# A minibinder against a bacterial DUF4868 domain-containing protein

The starting design was a 79-residue minibinder, modelled with its fourth strand paired alongside a strand of its target, a bacterial DUF4868 domain-containing protein.

Target: MSEMFYVTLRYRIKIFKSMSEVELYLIQDGDNCTIYTLQFLRDTENEFEKFISKFKESAEYSEDYIRIAAFISRIARTGASERYFRQEGKMNDSVVALPVISSKLRLYCLRLSDKILILGNGGVKSTRTYDEDPTLKGYVMTLQKFENLLRQGIEDGSVTLTETTIGTDNIFEL

Starting binder: MPEYEIKRYYRRGDRLYADTDHAVLIFFQRDPELPFTVYVFPKEEYLGYSDEEIEEIAERIIEENPEEIRRRYIEEMRR

Modelled complex:
């Protein structure tokens, strides 16, 4: 009596017993920068969509949001020049923030090169550094952990890094 | 069989969520010619089960609801 199953739906199952699984999500294959974000498997929105949902229609932060969106559009067309970003990590990691200019909002990213950018989440920064705000610190730590796992995947061959793309089907456990 | 009933469906983006007593199942299909990918997140009381036991439960849930899953995914995702 499995003929109904066989005829009606083909599927492959993957089981997750943790809350911290993410996958890489392509946002835009831009002319001069490929832009990704992270998707937690349990969430319906990816990290960049969560940022958009918080701020796009905010009366207080809509101008800051519009500046960040303009930078992302420019990056897709012209590349992720280092001058657009503020360094946020304490280590030699790739975590940066948009925009470099004074703003109430920060969008945290991994800048792997001028041609590959991974957008994280972000929020309102009212402190001197991100690590004084537990929420912003969490966003930065997520990207730092992801960068470590990504580099491990490159080393073991499960992630293929080209000049412009990240090729992987990995599910990353942060 | 009501034991493997899908209690609720949610759609979020290109993924269909199915809530059951045993697990949340998330269905998506990047290419209509490929099998569905089904992510299975066991409920707390089932976290101690083996992967094989959880997979069997998920297969039973799918096999007892195949037309409803197909209908909700395909018809709602054609837009």
């Amino acid at each position: 009596m499995s003929e109904m199953f066989y005829v009606t739906l083909r599927y492959r199952i993957k089981i997750f017993k943790s809350m911290s699984e993410v996958e890489l999500y392509l946002i835009q294959d831009g002319d001069n920068c490929t832009i990704y974000t992270l998707q937690f498997l349990r969430d319906t929105e990816n990290e960049f969509e969560k940022f958009i949902s918080k701020f796009k229609e905010s009366a207080e932060y809509s101008e800051d949001y519009i500046r960040i969106a303009a930078f992302i559009s420019r990056i897709a067309r012209t590349g992720a020049s280092e001058r657009y970003f503020r360094q946020e990590g304490k280590m030699n990691d790739s975590v940066v923030a948009l925009p470099v200019i004074s703003s109430k909002l920060r969008l945290y990213c991994l800048r792997l090169s001028d041609k590959i950018l991974i957008l994280g989440n972000g929020g309102v920064k009212s402190t001197r550094t991100y690590d004084e705000d537990p929420t912003l610190k969490g966003y930065v730590m997520t990207l730092q952990k992801f960068e470590n796992l990504l580099r491990q995947g490159i080393e073991d061959g499960s992630v293929t890094l080209t000049e412009t793309t990240i090729g992987t089907d990995n599910i990353f456990e942060l | 069989m009501p034991e493997y009933e899908i209690k609720r469906y949610y759609r979020r983006g290109d993924r269909l969520y199915a809530d059951t007593d045993h697990a949340v199942l998330i269905f998506f299909q990047r290419d209509p010619e490929l099998p569905f990918t089904v992510y299975v997140f066991p409920k707390e009381e089932y976290l101690g089960y083996s992967d094989e036991e959880i997979e069997e439960i998920a297969e039973r849930i799918i096999e007892e609801n195949p037309e409803e899953i197909r209908r909700r995914y395909i018809e709602e995702m054609r837009r």

Binder F36, V38 and V40 made backbone hydrogen bonds along target R10 to F16, and the binder's helix lay against the same stretch. All structures and shifts in binding were computed, not measured. Below, residues belong to the binder unless marked as the target's.

## 1. V38D+E55K

Strand residue V38 rested against target Y11 and I13, and helix residue E55 against target I13. Carrying both changes, the binder had a far weaker predicted interaction than the starting reference. No reliable pose emerged. Burying aspartate among hydrophobic groups may have been costly, though neither change was isolated.

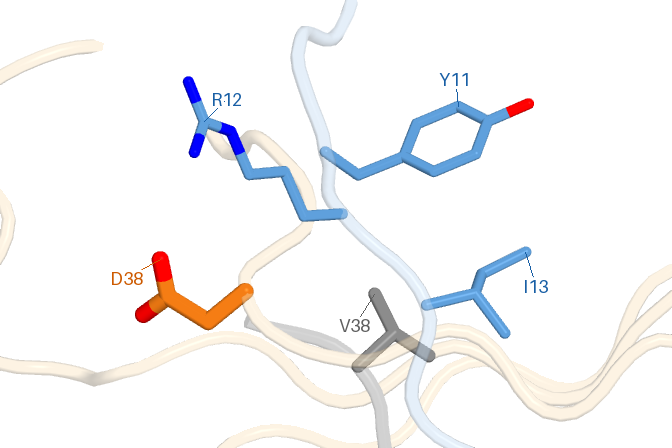
V38D on the earlier pose near target Y11, R12 and I13, with the old side chain gray, the new orange and target residues blue. These views use one predicted model apiece and draw its polar contacts as dashes; some don't hold up in repeat predictions, and the text doesn't count them.

## 2. E55D+P66A

In the helix, E55 touched target I13 and P66 grazed target T8. The complex was predicted to be tighter, and this variant became the reference. A66 settled against target L9 and I62 reached target I13, while D55 made only glancing contact. Removing proline may have helped the helix seat itself, but either change could have contributed.

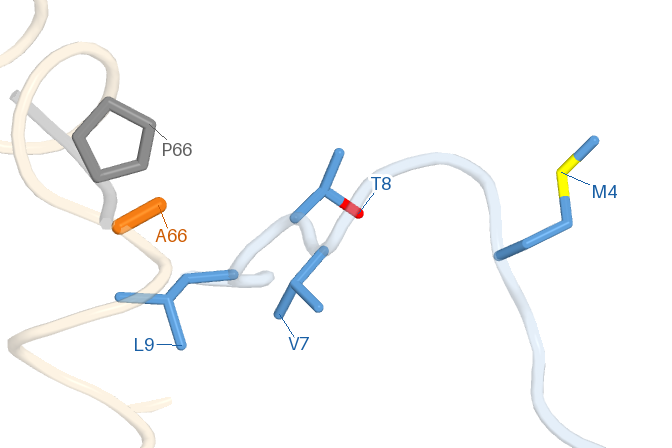
P66A near target V7, T8 and L9.

## 3. L34D+V38Y

Loop residue L34 brushed target R10, while V38 lay against target Y11 and I13. The pair was predicted to reduce affinity. D34 had no lasting contact, Y38 exchanged target I13 for target R12, and the pose shifted, suggesting that tyrosine was too bulky.

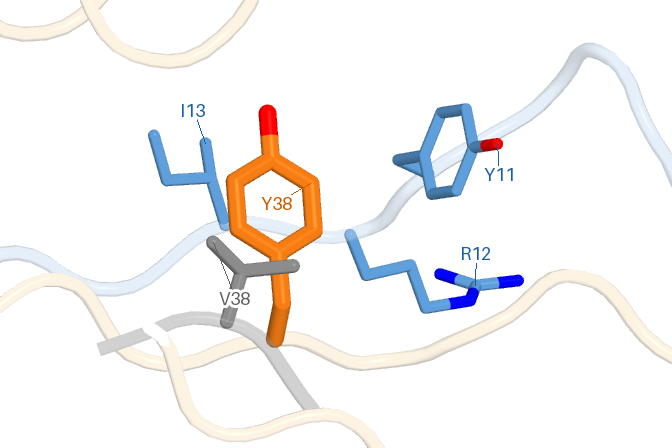
V38Y near target Y11, R12 and I13.

## 4. R30Q+R70I

Loop residue R30 had no stable partner; helix residue R70 touched target V7 and L9 and hydrogen-bonded to the target T8 backbone. With both changes, modelled binding appeared about as tight, and the reference stayed. Q30 remained free and I70 kept only target L9, so the lost contacts seemed dispensable.

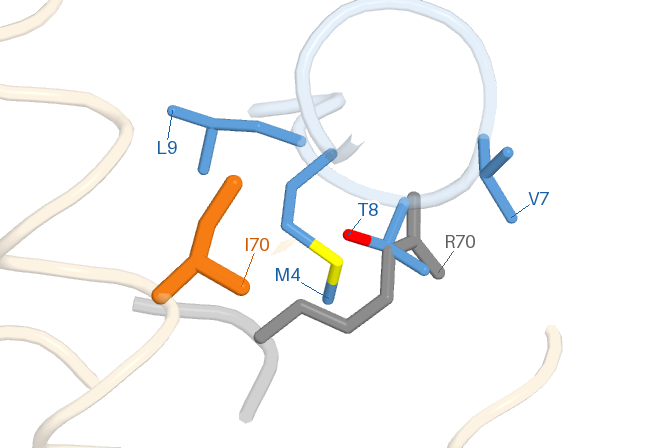
R70I near target V7, T8 and L9.

## 5. L34E

L34 lay at the fringe of target R10. With glutamate there, recognition was expected to continue essentially unaltered, and the change was not kept. E34 also only skimmed that arginine, forming no salt bridge.

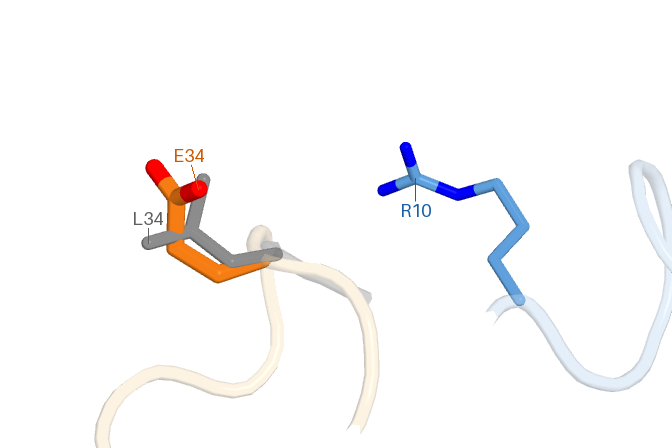
L34E near target R10, with the old binder laid onto the new pose.

## 6. V24L

V24, in the third strand, had no steady hold on the target. Predicted binding went up with leucine, which was carried forward. L24 reached target R42, probably because its extra length closed a gap.

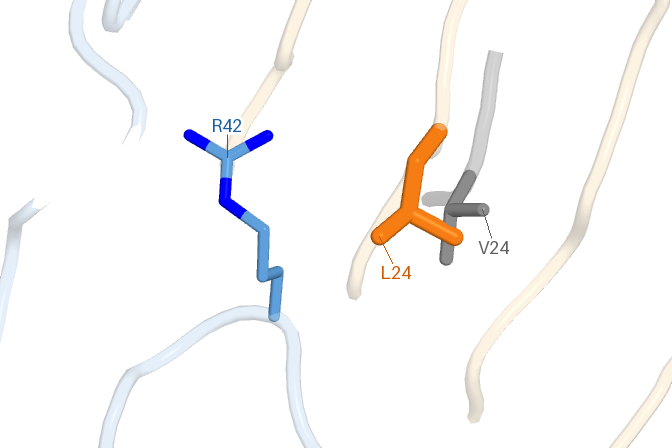
V24L near target R42.

## 7. R15M

R15, in the second strand, formed a salt bridge with target E23. Carrying methionine, the binder had a weaker computed interaction than the reference. M15 found no lasting partner, suggesting that a nonpolar chain could not replace arginine's polar interactions.

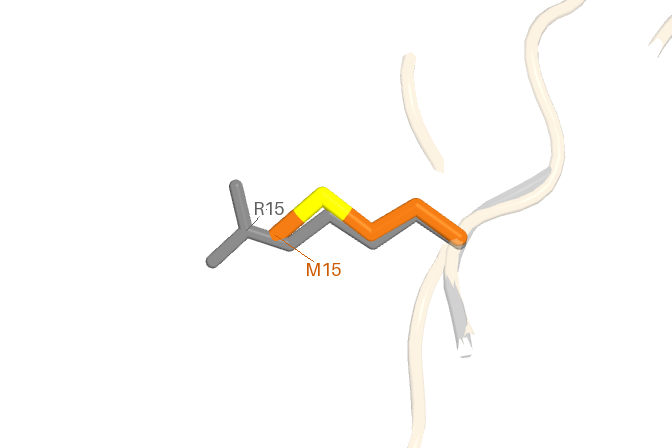
R15M, with the old binder laid onto the new pose and no target residue close enough to draw.

## 8. E33G

Loop residue E33 hydrogen-bonded through its backbone to target R10. The modelled complex was about as tight with glycine, and the reference stood. G33 preserved that bond, which evidently needed no side chain.

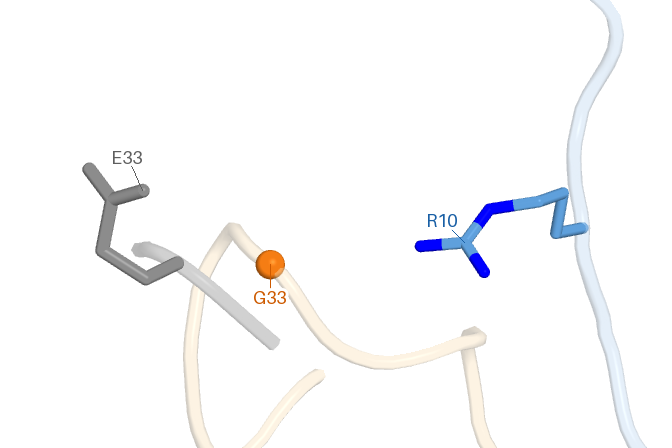
E33G near target R10.

## 9. L34E

L34 still grazed target R10 in the reference that now carried L24. The change was predicted to be affinity-neutral and was left out. E34 again made only marginal contact, apparently too little for opposite charges to help.

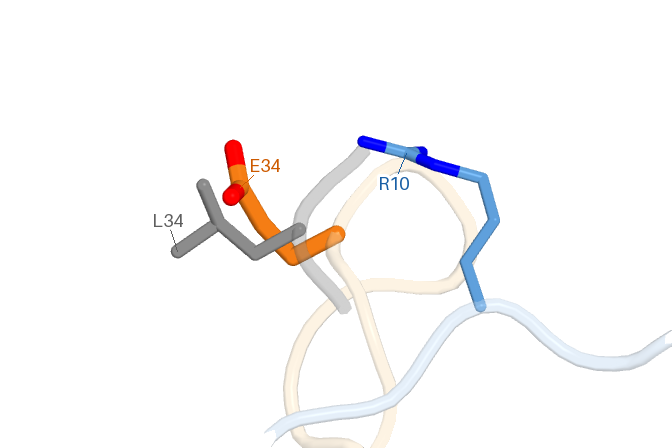
L34E near target R10.

## 10. L24V+F41E

L24 touched target R42, and fourth-strand F41 nestled against target F16, L41 and R42. With both changes, predicted binding was far less tight, and no dependable pose emerged. Reverting L24 undid an earlier gain, while glutamate probably suited the largely hydrophobic patch poorly.

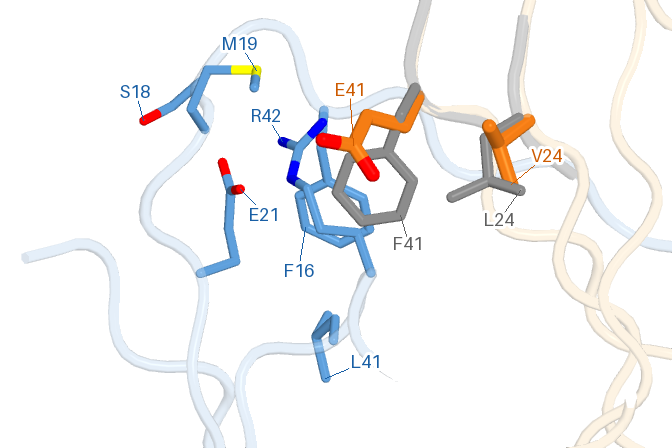
L24V+F41E on the earlier pose near target F16, E21, L41 and R42.

## 11. R12K

First-strand R12 hydrogen-bonded to target Q39, leaned on target T44 while bonding to its backbone, and formed a salt bridge with target E49. Recognition was expected to improve with lysine, giving a new reference. K12 retained the backbone bond and salt bridge but added nothing, so the contacts did not explain the gain.

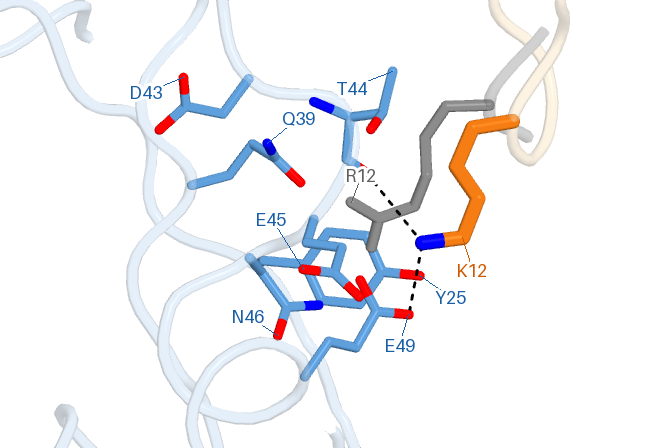
R12K near target Q39, T44 and E49.

## 12. F41H

F41 sat against target F16, L41 and R42. Predicted binding fell sharply with histidine. H41 kept target F16 and L41, but both it and L24 lost target R42. The smaller, more polar ring probably covered this patch less well.

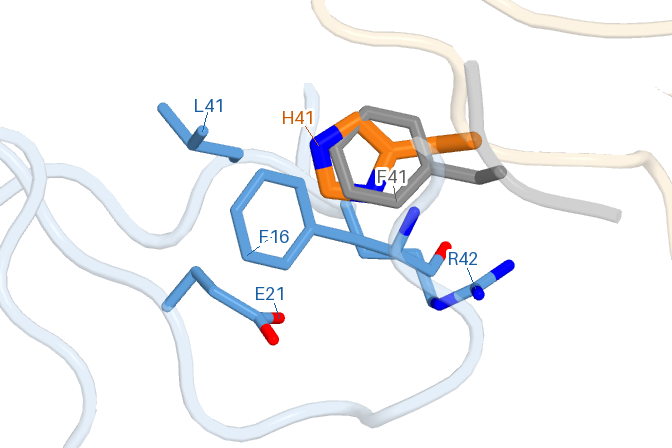
F41H near target F16, L41 and R42.

## 13. Y39H

Fourth-strand Y39 lay across target K14, F16 and L41. Carrying histidine, the binder had a far weaker predicted interaction than the reference. It could not be placed reliably, so a need for tyrosine's larger surface remained an inference.

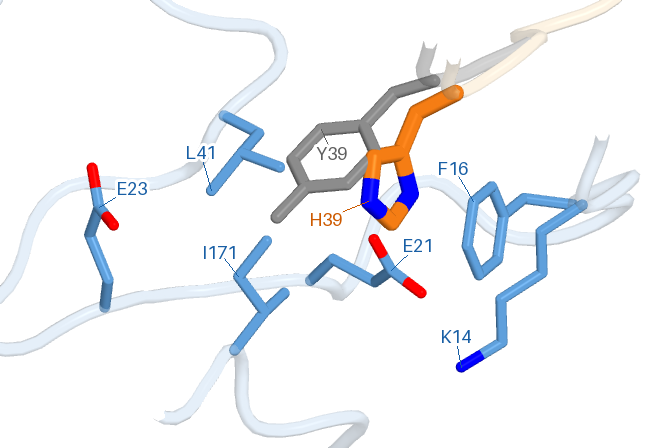
Y39H near target K14, F16 and L41.

## 14. V40L+I54D

Besides its strand pairing, V40 touched target I13 and I15; helix residue I54 also met target I15. The complex was predicted to be looser. L40 kept the pairing but lost target I13, and D54 traded target I15 for a salt bridge with target K17. Lost hydrophobic packing at either position may have outweighed that bridge.

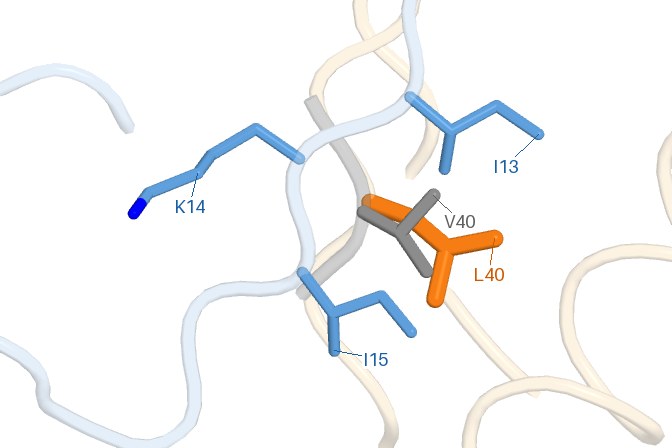
V40L near target I13, K14 and I15.

## 15. R15Q+F36Y

R15 paired with target E23, and the ring of F36 rested on target L9 and Y11. Together the changes were predicted to reduce affinity greatly. Q15 lost the salt bridge, whereas Y36 kept the old contacts. Losing arginine probably hurt, as with R15M, but any cost of the added hydroxyl could not be separated out.

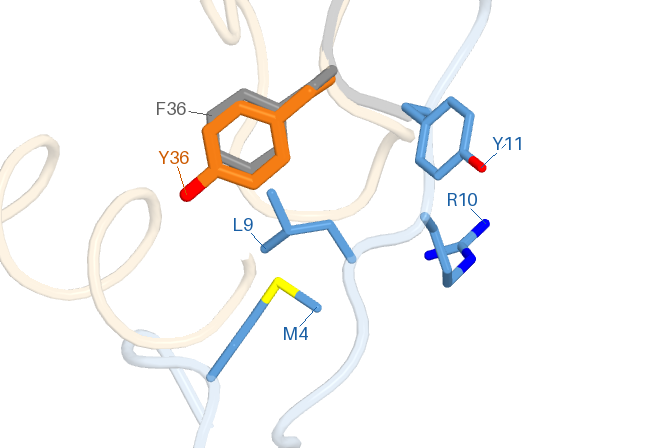
F36Y near target L9, R10 and Y11, with the old binder laid onto the new pose.

## 16. Y17F+F28K

Second-strand Y17 touched target T44 and hydrogen-bonded to the target D43 backbone; third-strand F28 had no stable partner. With both changes, modelled binding appeared tighter, and the variant became the reference. F17 lay against target D43 and T44. K28 took over the salt bridge with target E23, while R15 bonded to target Q39 and the target L41 backbone. This rearrangement plausibly helped, though neither change was tested alone.

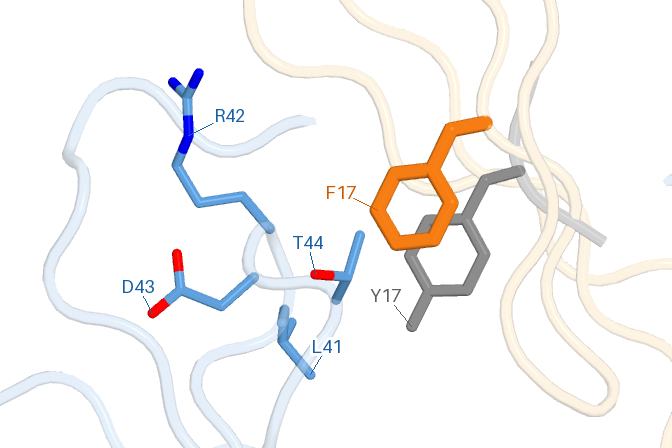
Y17F near target D43 and T44.

## 17. V38Y

V38 still sat against target Y11 and I13. With tyrosine as the only change, recognition was expected to deteriorate severely. No trustworthy pose emerged. Together with the earlier aspartate and tyrosine variants, this suggested a site suited to a small hydrophobic residue.

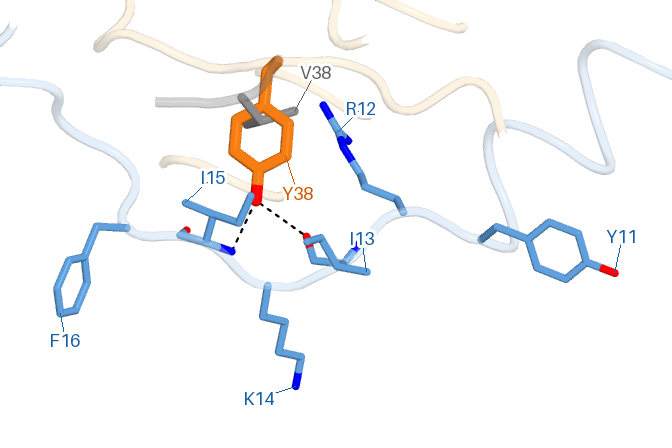
V38Y beside target Y11 through F16.

## 18. K28E

K28 formed a salt bridge with target E23. Predicted binding went down with the charge reversed. E28 had no lasting contact, and R15 returned to target E23, giving up its newer hydrogen bonds. Lysine had probably both satisfied the target's acid and freed R15.

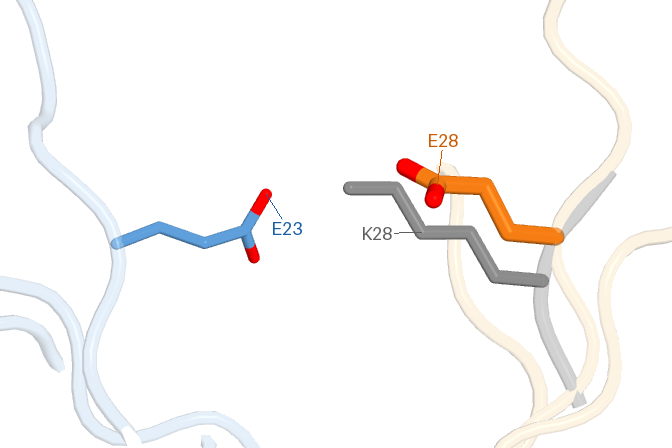
K28E near target E23.

## The final design and what the target favors

The best design was variant 16, carrying R12K+Y17F+V24L+F28K+E55D+P66A. Its predicted binding was far better than the start's, and its interface was modelled with confidence.

Final binder: MPEYEIKRYYRKGDRLFADTDHALLIFKQRDPELPFTVYVFPKEEYLGYSDEEIDEIAERIIEENAEEIRRRYIEEMRR

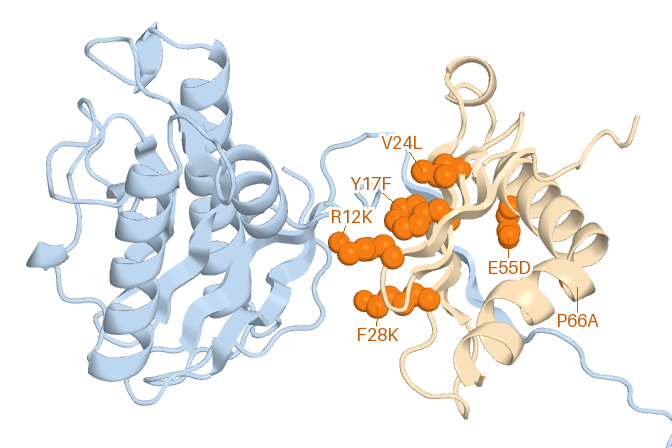
The final complex, with the target pale blue, the binder pale orange and side chains that differ from the start as orange spheres.

The predictions favored a binder strand paired along target R10 to F16, with closely fitted side chains on both faces. On one face, F36 and the compact valines at 38 and 40 covered target L9, Y11, I13 and I15, joined by nonpolar helix residues I54, I62 and A66. On the other, the large aromatics Y39 and F41 covered target F16 and L41, with leucine preferred to valine at 24.

Around this core, they favored positive side chains: lysine at 12 near target E49, lysine at 28 facing target E23, and arginine at 15 bonding to target Q39 and nearby backbone. Positions 30, 33, 34 and 70 tolerated the changes tried. The predictions argued against charge or bulk at 38, smaller polar residues at 39 or 41, neutral residues at 15, an acid at 28, and V40L combined with I54D.